# Minibinder substitutions against a putative pterin-4-alpha-carbinolamine dehydratase

The target was a putative pterin-4-alpha-carbinolamine dehydratase from Cyanobacteriota.

Target sequence: MIGVGLGVGLGLNASRAIAVPELLSGDVILARLRDDLPDWRVINGQSLACTYQFDNFVEAIAFVNRLVEPAEAAAHHPDLTINYNRVALLLSTHDAGGLTELDFRVAQAARAATNPDGQPLTCLSNAL

Starting binder sequence: QRFKKLEPDFDEEDFSPEQREEIRRAMRKLVKRLEESDADEAKIGLSGGYVAHAYKHSKDTLRFILVYDPGYQEQQ

Predicted starting complex, target first:
């Protein structure tokens, strides 16, 4: 039973079994937006998007650094665009062809990371 | 109750003129349904695996969201 050579196989199987989360239904997506991410957008039905504005570049970078741990823990990373004090985030699960729980998990962690000691920031408005 | 209409979040260039008309028609139906009832939300299946959702965002506004939901089954 040493190393149960199987341990390697088990690790690979477990990793593969978790790698592709299920596509969320529209009802679940709507509920998650209303309840957890009311100011985020869904782009073309398949991506979550938000832009946060910080007081300055230092605070924007500090925000990006706070995203590293939750994105690594989820093995799921946003596309990030940094324009001075603004950080734009885009999340989608390409392997599922749309939105999954991982997109919402990382988006919610990002929202919390905007102001860890207080009220989360609000996405810069584009519709309301 | 009257609602201020919200535009859906999508790039019109990603959709054909026929799809855009389908979306606009669905939006009109959803607005009417929510204005004439106590329901907080409504949805309509569209071609291409999309579903249009509308919900009451505030006292006088509706939010429209287009969602890719290929598993959605429109009742017949």
């Amino acid at each position: 039973m040493i190393g149960v050579g199987l341990g390697v196989g088990l690790g690979l199987n477990a990793s593969r079994a978790i790698a592709v989360p299920e596509l969320l239904s529209g009802d679940v997506i709507l509920a998650r937006l209303r309840d957890d991410l009311p100011d985020w957008r869904v782009i073309n039905g398949q991506s979550l998007a938000c832009t946060y504005q910080f007081d300055n570049f230092v605070e924007a970078i500090a925000f990006v650094n706070r995203l590293v741990e939750p994105a690594e823990a989820a093995a799921h990373h946003p596309d990030l665009t940094i324009n001075y004090n603004r950080v734009a985030l885009l999340l989608s699960t390409h392997d599922a062809g749309g939105l999954t729980e991982l997109d919402f998990r990382v988006a919610q962690a990002a929202r919390a990371a905007t102001n860890p000691d207080g009220q989360p920031l609000t996405c810069l408005s584009n519709a309301l | 109750q009257r609602f201020k209409k919200l535009e859906p979040d999508f790039d019109e260039e990603d959709f054909s003129p026929e799809q855009r008309e389908e979306i606009r028609r669905a939006m009109r139906k959803l607005v009417k349904r929510l204005e004439e009832s106590d329901a907080d939300e409504a949805k309509i299946g569209l071609s291409g695996g999309y579903v249009a959702h509308a919900y009451k965002h505030s006292k006088d506004t509706l939010r429209f969201i287009l969602v890719y939901d290929p598993g959605y089954q429109e009742q017949q």

All structures and binding outcomes described here were predicted by computation, not measured.

## Candidate 1: I65K

Swapped into the starting design, which served as the first reference, I65K severely impaired predicted binding. Ile65, on the binder's fourth strand, had rested against Leu30 in a target helix. With lysine there, the binder could not be placed reliably, probably because a charged group is costly to bury against a hydrophobic surface.

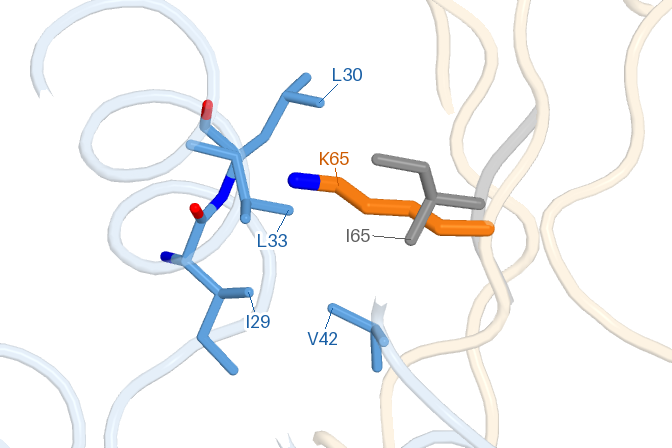
I65K laid onto the reference's pose, with the old side chain gray, the new one orange, and target residues Ile29, Leu30, Leu33 and Val42 blue. Only one of the repeated predictions is pictured each time, with dashes for its possible hydrogen bonds; some don't hold up in repeat predictions, and the text doesn't count them.

## Candidate 2: D69H

Carrying D69H, the binder formed a weaker predicted interaction than the reference did. Asp69, in a binder loop, had lain against the target's Ser25 and Gly26 and hydrogen-bonded to the Gly26 backbone. Aspartate often suits the exposed amides at the start of a helix, and histidine may have fitted less well, though this candidate's placement was too uncertain to tell.

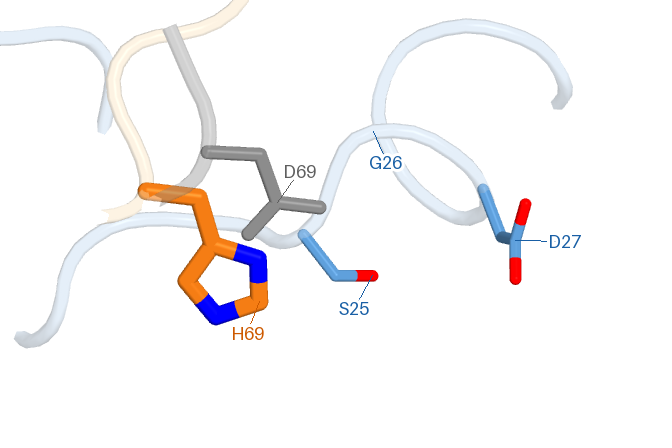
D69H beside target residues Ser25, Gly26 and Asp27.

## Candidate 3: L66V

The modelled grip of the L66V variant tightened greatly, making it the new reference. On the binder's fourth strand, Leu66 had shared a backbone hydrogen bond with the target's Gly45, whereas valine only grazed that residue and Val42. Next door, the binder's Val67 traded contact with the target's Gly26 for Val42. Valine's branched side chain favors strands and may have helped seat this one, but the contacts alone did not explain so large a gain.

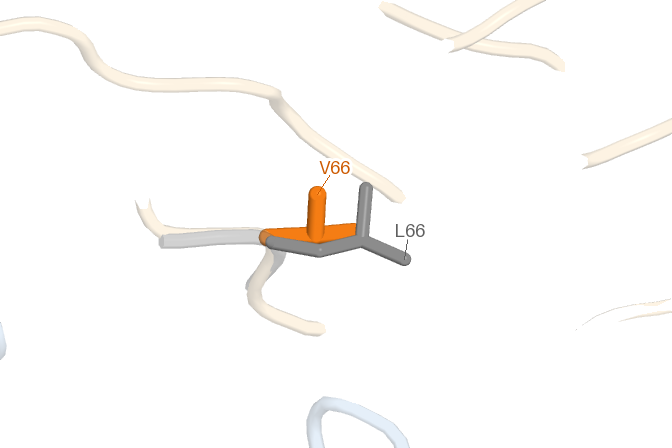
L66V, with no target residue near enough to be drawn.

## Candidate 4: Y50Q

With Y50Q, predicted affinity worsened sharply. Tyr50, on the binder's third strand, had hydrogen-bonded to Gln46 of the target, while glutamine merely brushed the target's Asn44 and Gly45. Glutamine can form hydrogen bonds too, but it perhaps lacked the reach and rigid bulk of the aromatic ring.

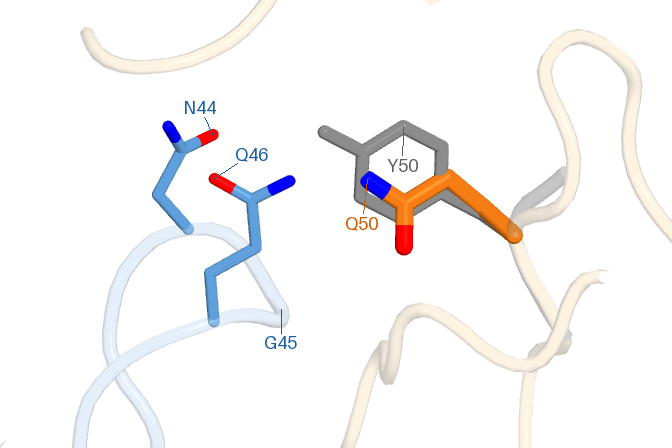
Y50Q near target residues Asn44, Gly45 and Gln46.

## Candidate 5: E41P and H53Y

Compared with the reference, E41P and H53Y together were predicted to enhance affinity, and both were carried forward. Glu41, in a binder loop, had formed a salt bridge with the target's Arg34 but sat near the like charge of its Asp27. Proline instead leaned on the target's Leu30, while the binder's Asp40 took over the salt bridge and its Lys56 gained a backbone hydrogen bond to the same arginine.

On the binder's third strand, Tyr53 kept histidine's contacts with target residues Gly26, Asp27 and Leu30, and added hydrogen bonds to the side chain and backbone of Asp27. This candidate alone could not divide the credit between the substitutions.

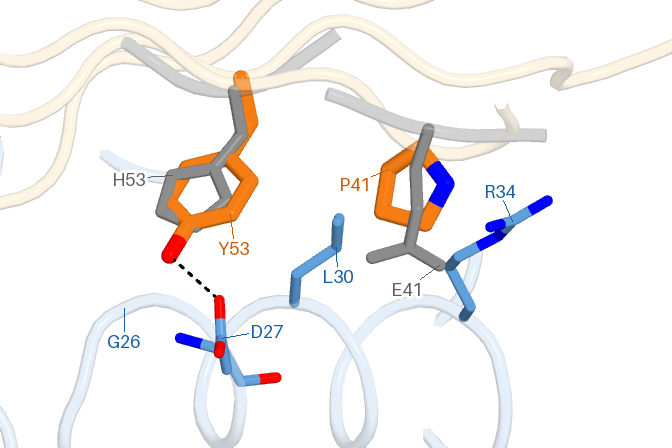
H53Y and E41P with target residues Gly26, Asp27, Leu30 and Arg34.

## Candidate 6: Y53H

Introduced into the new reference, Y53H impaired predicted binding. The restored histidine still touched the target's Gly26 and Leu30, but the hydrogen bonds to its Asp27 disappeared. Because the binder kept Pro41, this reversal isolated a benefit of tyrosine, most likely arising from those bonds.

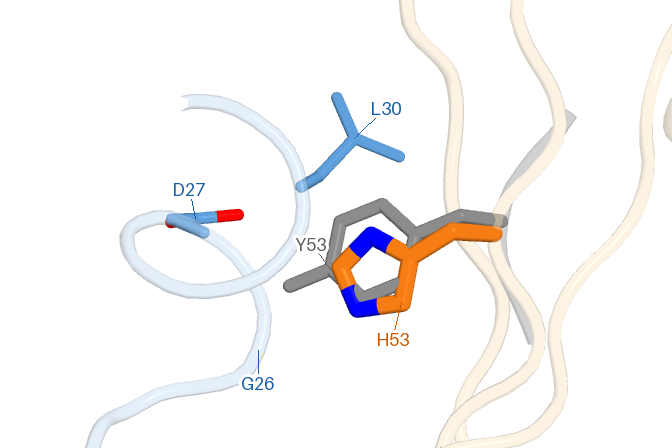
Y53H beside target residues Gly26, Asp27 and Leu30.

## Candidate 7: D9S and V67E

With D9S and V67E, the binder's computed interaction was far weaker than the reference's. Asp9, in a binder loop, had made a salt bridge with the target's Arg41 and a hydrogen bond to its Val42 backbone. Val67, on the binder's fourth strand, had nestled against the target's Ile29 and Val42. No dependable arrangement of the complex emerged. Forcing glutamate against hydrophobic side chains was a plausible cause, though this pair alone could not establish it.

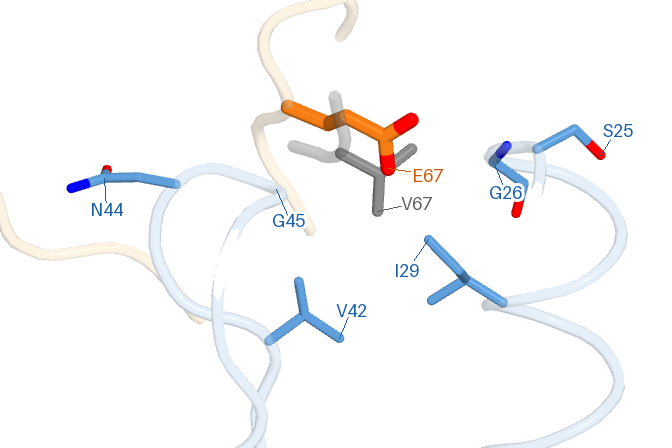
V67E among target residues including Gly26, Ile29, Val42 and Gly45.

## Candidate 8: Y53R

The predicted grip of the Y53R variant loosened greatly. Arginine covered the same target residues as tyrosine and formed a salt bridge with the target's Asp27. However, tyrosine's hydrogen bonds to that residue were gone, as was the bond from the binder's Lys56 to the target's Arg34. A complementary charge was apparently a poor replacement for a well-placed ring and hydroxyl.

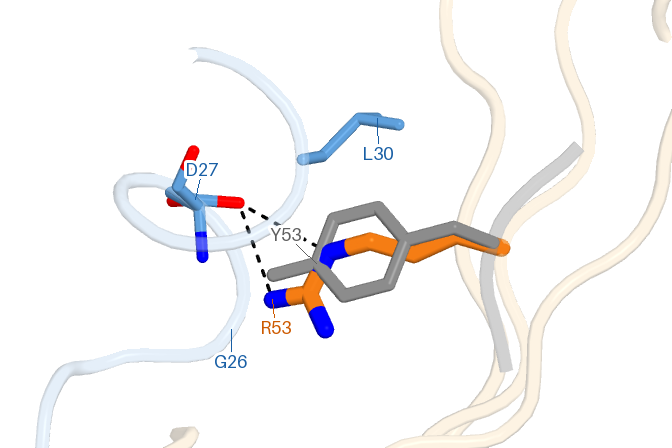
Y53R with target residues Gly26, Asp27 and Leu30.

## Candidate 9: D9S

With D9S alone, predicted affinity was roughly maintained, and the reference stayed unchanged. Serine gave up the salt bridge to the target's Arg41 and the hydrogen bond to its Val42, keeping only faint contact there, while the binder's Ile65 gained contact with the target's Leu33. The aspartate's interactions thus seemed to bring little net benefit, which pointed to V67E as the damaging substitution in candidate 7.

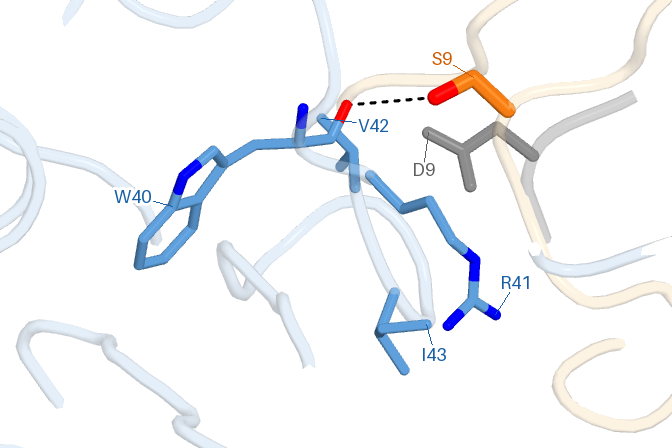
D9S near target residues Trp40, Arg41, Val42 and Ile43.

## Candidate 10: E7R and V67T

Relative to the reference, E7R with V67T was predicted to reduce affinity. Position 7, on the binder's first strand, had no consistent target contact with either side chain. The binder's Thr67 still met the target's Ile29 but exchanged Val42 for Gly26. Threonine is shaped like valine with a hydroxyl replacing a methyl, so added polarity may have hurt, although an effect of E7R could not be excluded.

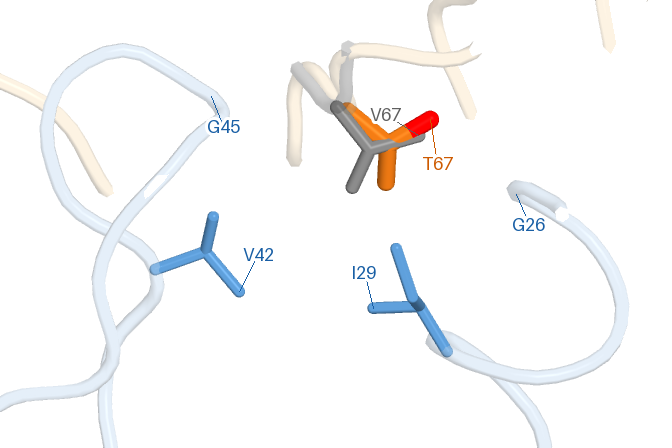
V67T with target residues Gly26, Ile29, Val42 and Gly45.

## Candidate 11: P8I and Y55P

Placed in the reference, P8I and Y55P severely impaired modelled binding. The binder's Pro8, on the first strand, had made no lasting target contact, but its Tyr55, on the third, had lain across the target's Leu30 and Arg34. The candidate found no trustworthy position on the target. Proline at 55 removed the aromatic ring and could have distorted the strand, but neither substitution was tested alone.

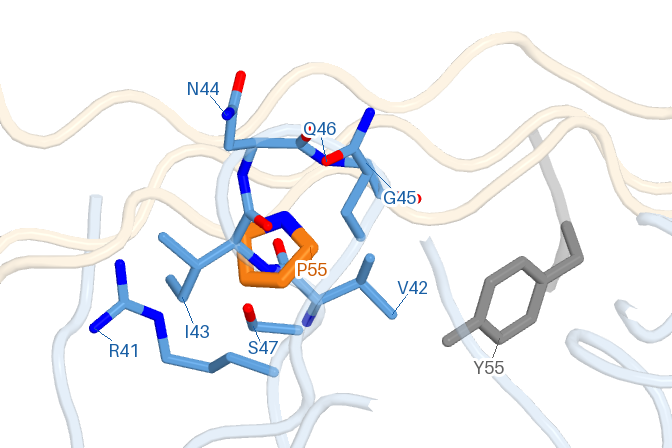
Y55P laid onto the reference's pose, with target residues Arg41 through Ser47.

## Candidate 12: V67Q

Carrying V67Q, the binder formed a much weaker predicted interaction than the reference did. Glutamine left the target's Ile29 and Val42 and hydrogen-bonded to its Gly45 backbone instead. Binder residues Tyr50, Tyr53 and Lys56 also lost hydrogen bonds to the target. This single substitution supported the inference that binder position 67 needed a nonpolar side chain.

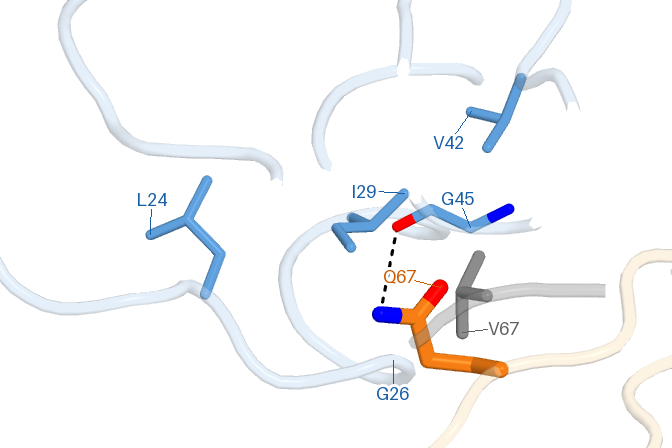
V67Q among target residues including Ile29, Val42 and Gly45.

## Candidate 13: D9Y and R63V

The computed grip of the variant with D9Y and R63V loosened. The binder's Tyr9 replaced the salt bridge to the target's Arg41 with a hydrogen bond and also reached its Ile43. On the binder's fourth strand, Arg63 had hydrogen-bonded to the target backbone at Pro38 and Trp40, whereas the short valine made no stable contact. Losing those bonds may have been the cost, but the two effects were not separated.

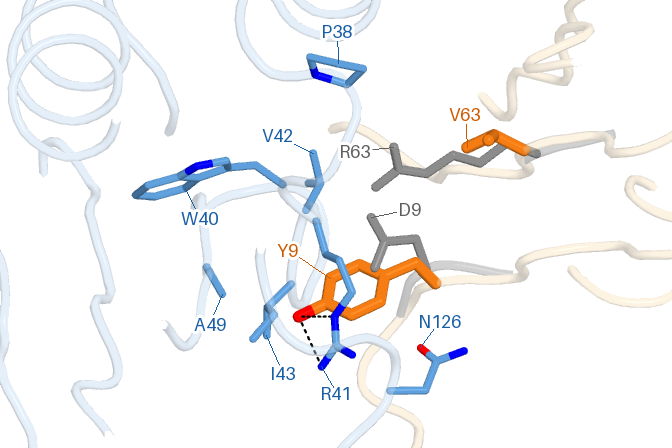
D9Y and R63V with target residues including Pro38, Trp40, Arg41 and Ile43.

## Candidate 14: D69N

With D69N, expected affinity worsened. Asparagine stayed against the target's Ser25 and Gly26 but lost the hydrogen bond to the Gly26 backbone. Since it is nearly the same size as aspartate, this result and D69H together suggested that the charged carboxylate mattered at the start of the target helix.

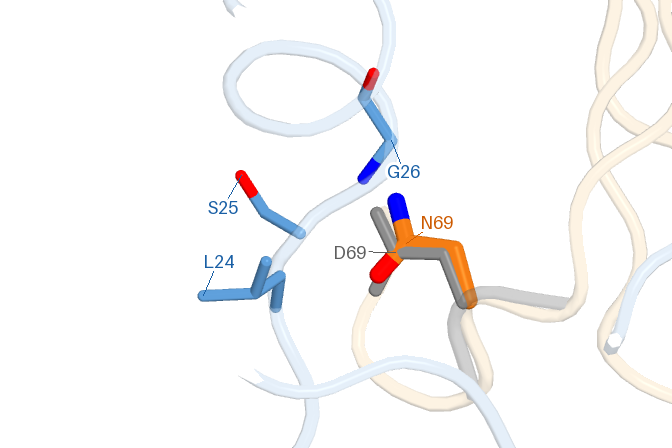
D69N beside target residues Leu24, Ser25 and Gly26.

## Candidate 15: D9L

Compared with the reference, D9L was predicted to enhance affinity greatly, and this candidate became the reference. Leucine lay along the target's Arg41 without a salt bridge, and its backbone hydrogen-bonded to that of the target's Val42. The flanking binder residues, Pro8 and Phe10, gained backbone hydrogen bonds to the same arginine. Elsewhere, the binder's Tyr50 exchanged its bond to the target's Gln46 for contact with Gly45.

Removing the charge was unlikely to be the whole explanation, since serine had changed little. Leucine probably settled against the hydrocarbon portion of the arginine and helped align the surrounding backbone.

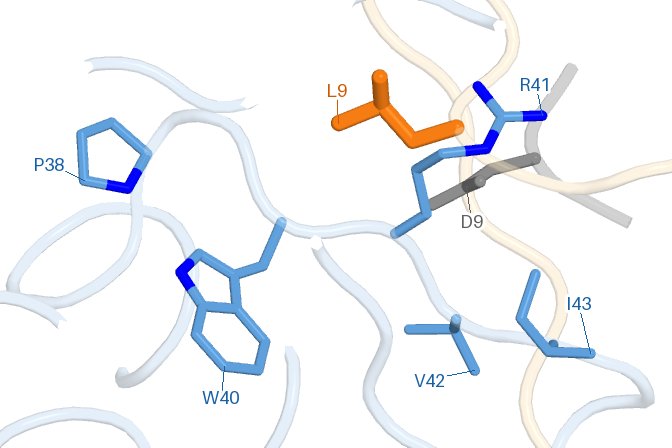
D9L with target residues including Trp40, Arg41, Val42 and Ile43.

## Candidate 16: Y68P

Swapped into this reference, Y68P severely impaired predicted binding. Tyr68, on the binder's fourth strand, had touched the target's Leu23 and Gln46 and shared a backbone hydrogen bond with its Gly45. Proline only rested against that glycine. It lacks an amide hydrogen and fits strands poorly, so it likely disrupted the pairing between the backbones.

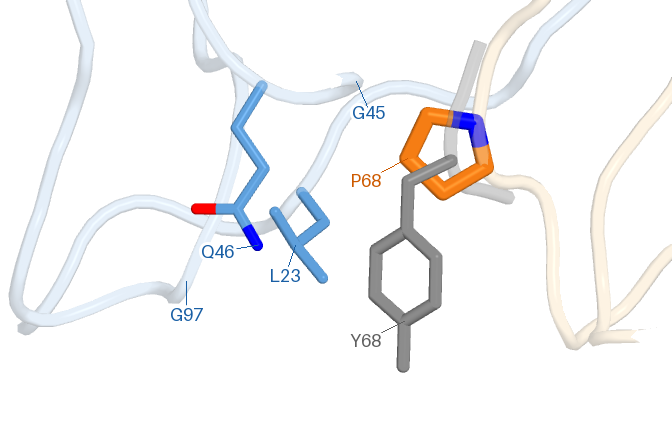
Y68P near target residues Leu23, Gly45, Gln46 and Gly97.

## Candidate 17: Y68S

Carrying Y68S, the binder formed a predicted interaction that roughly matched the reference's, and tyrosine was retained. Serine lost the contacts with the target's Leu23 and Gln46 but preserved the backbone bond to its Gly45. Set beside the proline result, this suggested that the backbone mattered more here than the ring.

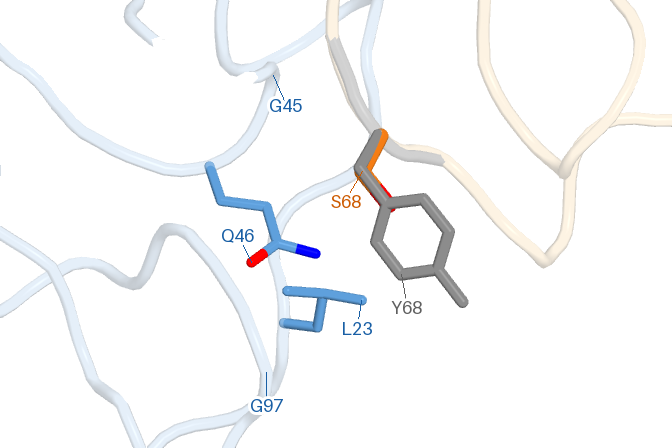
Y68S near target residues Leu23, Gly45, Gln46 and Gly97.

## Candidate 18: F10L and Y68Q

The modelled grip of the variant with F10L and Y68Q loosened. Leu10, in a binder loop, kept the backbone bond to the target's Arg41. The binder's Gln68 kept the bond to the target's Gly45 and added one to Gln46, though it no longer touched Leu23. The binder's Ile65 also lost contact with the target's Val42. These shifts did not clearly explain the decline or single out either substitution.

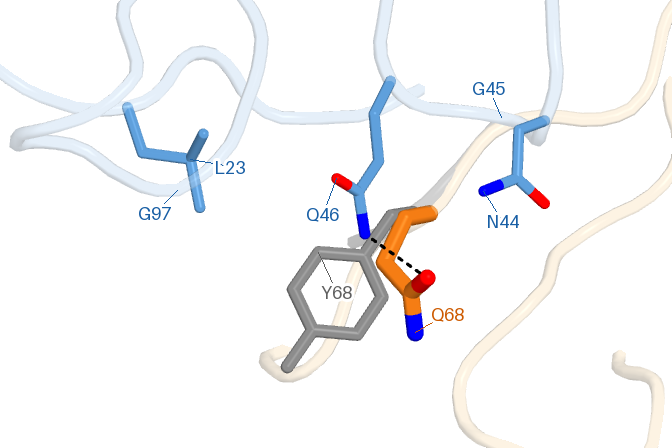
Y68Q with target residues including Leu23, Gly45 and Gln46.

## Candidate 19: R63D and V67I

With R63D and V67I, predicted affinity worsened sharply. Aspartate at binder position 63 lost arginine's hydrogen bond to the target's Pro38 backbone. The bulkier isoleucine at 67 met the target's Gly26, Ile29 and Leu30 but no longer Val42, and the binder's Pro8 and Leu9 lost their hold on the target's Arg41 and Val42 segment. Either substitution, or both, could have shifted the binder.

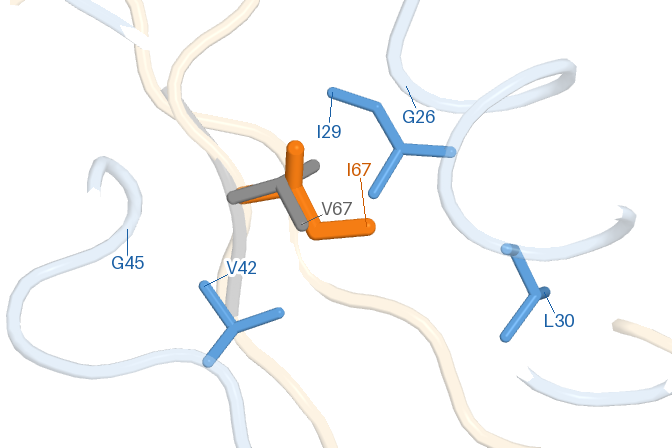
V67I among target residues Gly26, Ile29, Leu30, Val42 and Gly45.

## The resulting design

The best design was candidate 15, which combined D9L, E41P, H53Y and L66V. It was predicted to bind far better than the start, and its interface was modelled with confidence.

Final binder sequence: QRFKKLEPLFDEEDFSPEQREEIRRAMRKLVKRLEESDADPAKIGLSGGYVAYAYKHSKDTLRFIVVYDPGYQEQQ

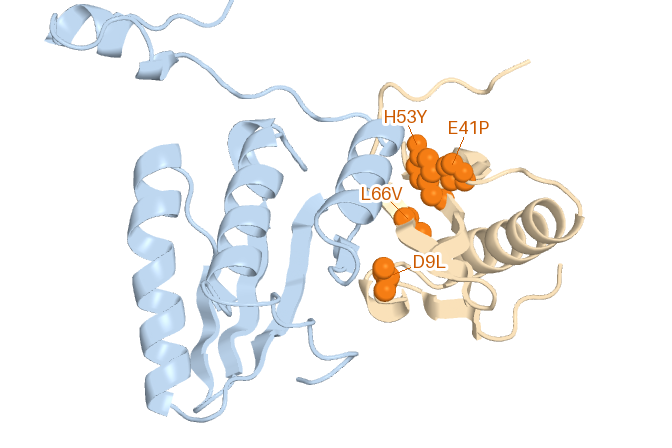
The whole final complex, with the target pale blue, the binder pale orange and side chains that differ from the start as orange spheres.

## What this target wants from a binder

The predictions favored a hydrophobic center on the binder's fourth strand, with Ile65 and Val67 covering the target's Ile29, Leu30, Leu33 and Val42. Between them, valine was preferred to leucine at binder position 66. Position 68 accepted tyrosine or serine, both of which kept the backbone bond to the target's Gly45.

Along the target helix, they favored the binder's Asp69 at its start and Tyr53 bonded to the target's Asp27. Beside the target's Arg41, leucine was preferred to aspartate or serine at binder position 9, and tyrosine outperformed glutamine at position 50. The binder's Pro41, Tyr55 and Arg63 also made contacts, though their individual value was never isolated.

The predictions argued against charged or polar side chains at binder positions 65 and 67, proline in the contacting parts of the third and fourth strands, and loss of the carboxylate at 69. At positions 9 and 53, they favored close packing and well-placed hydrogen bonds over a salt bridge.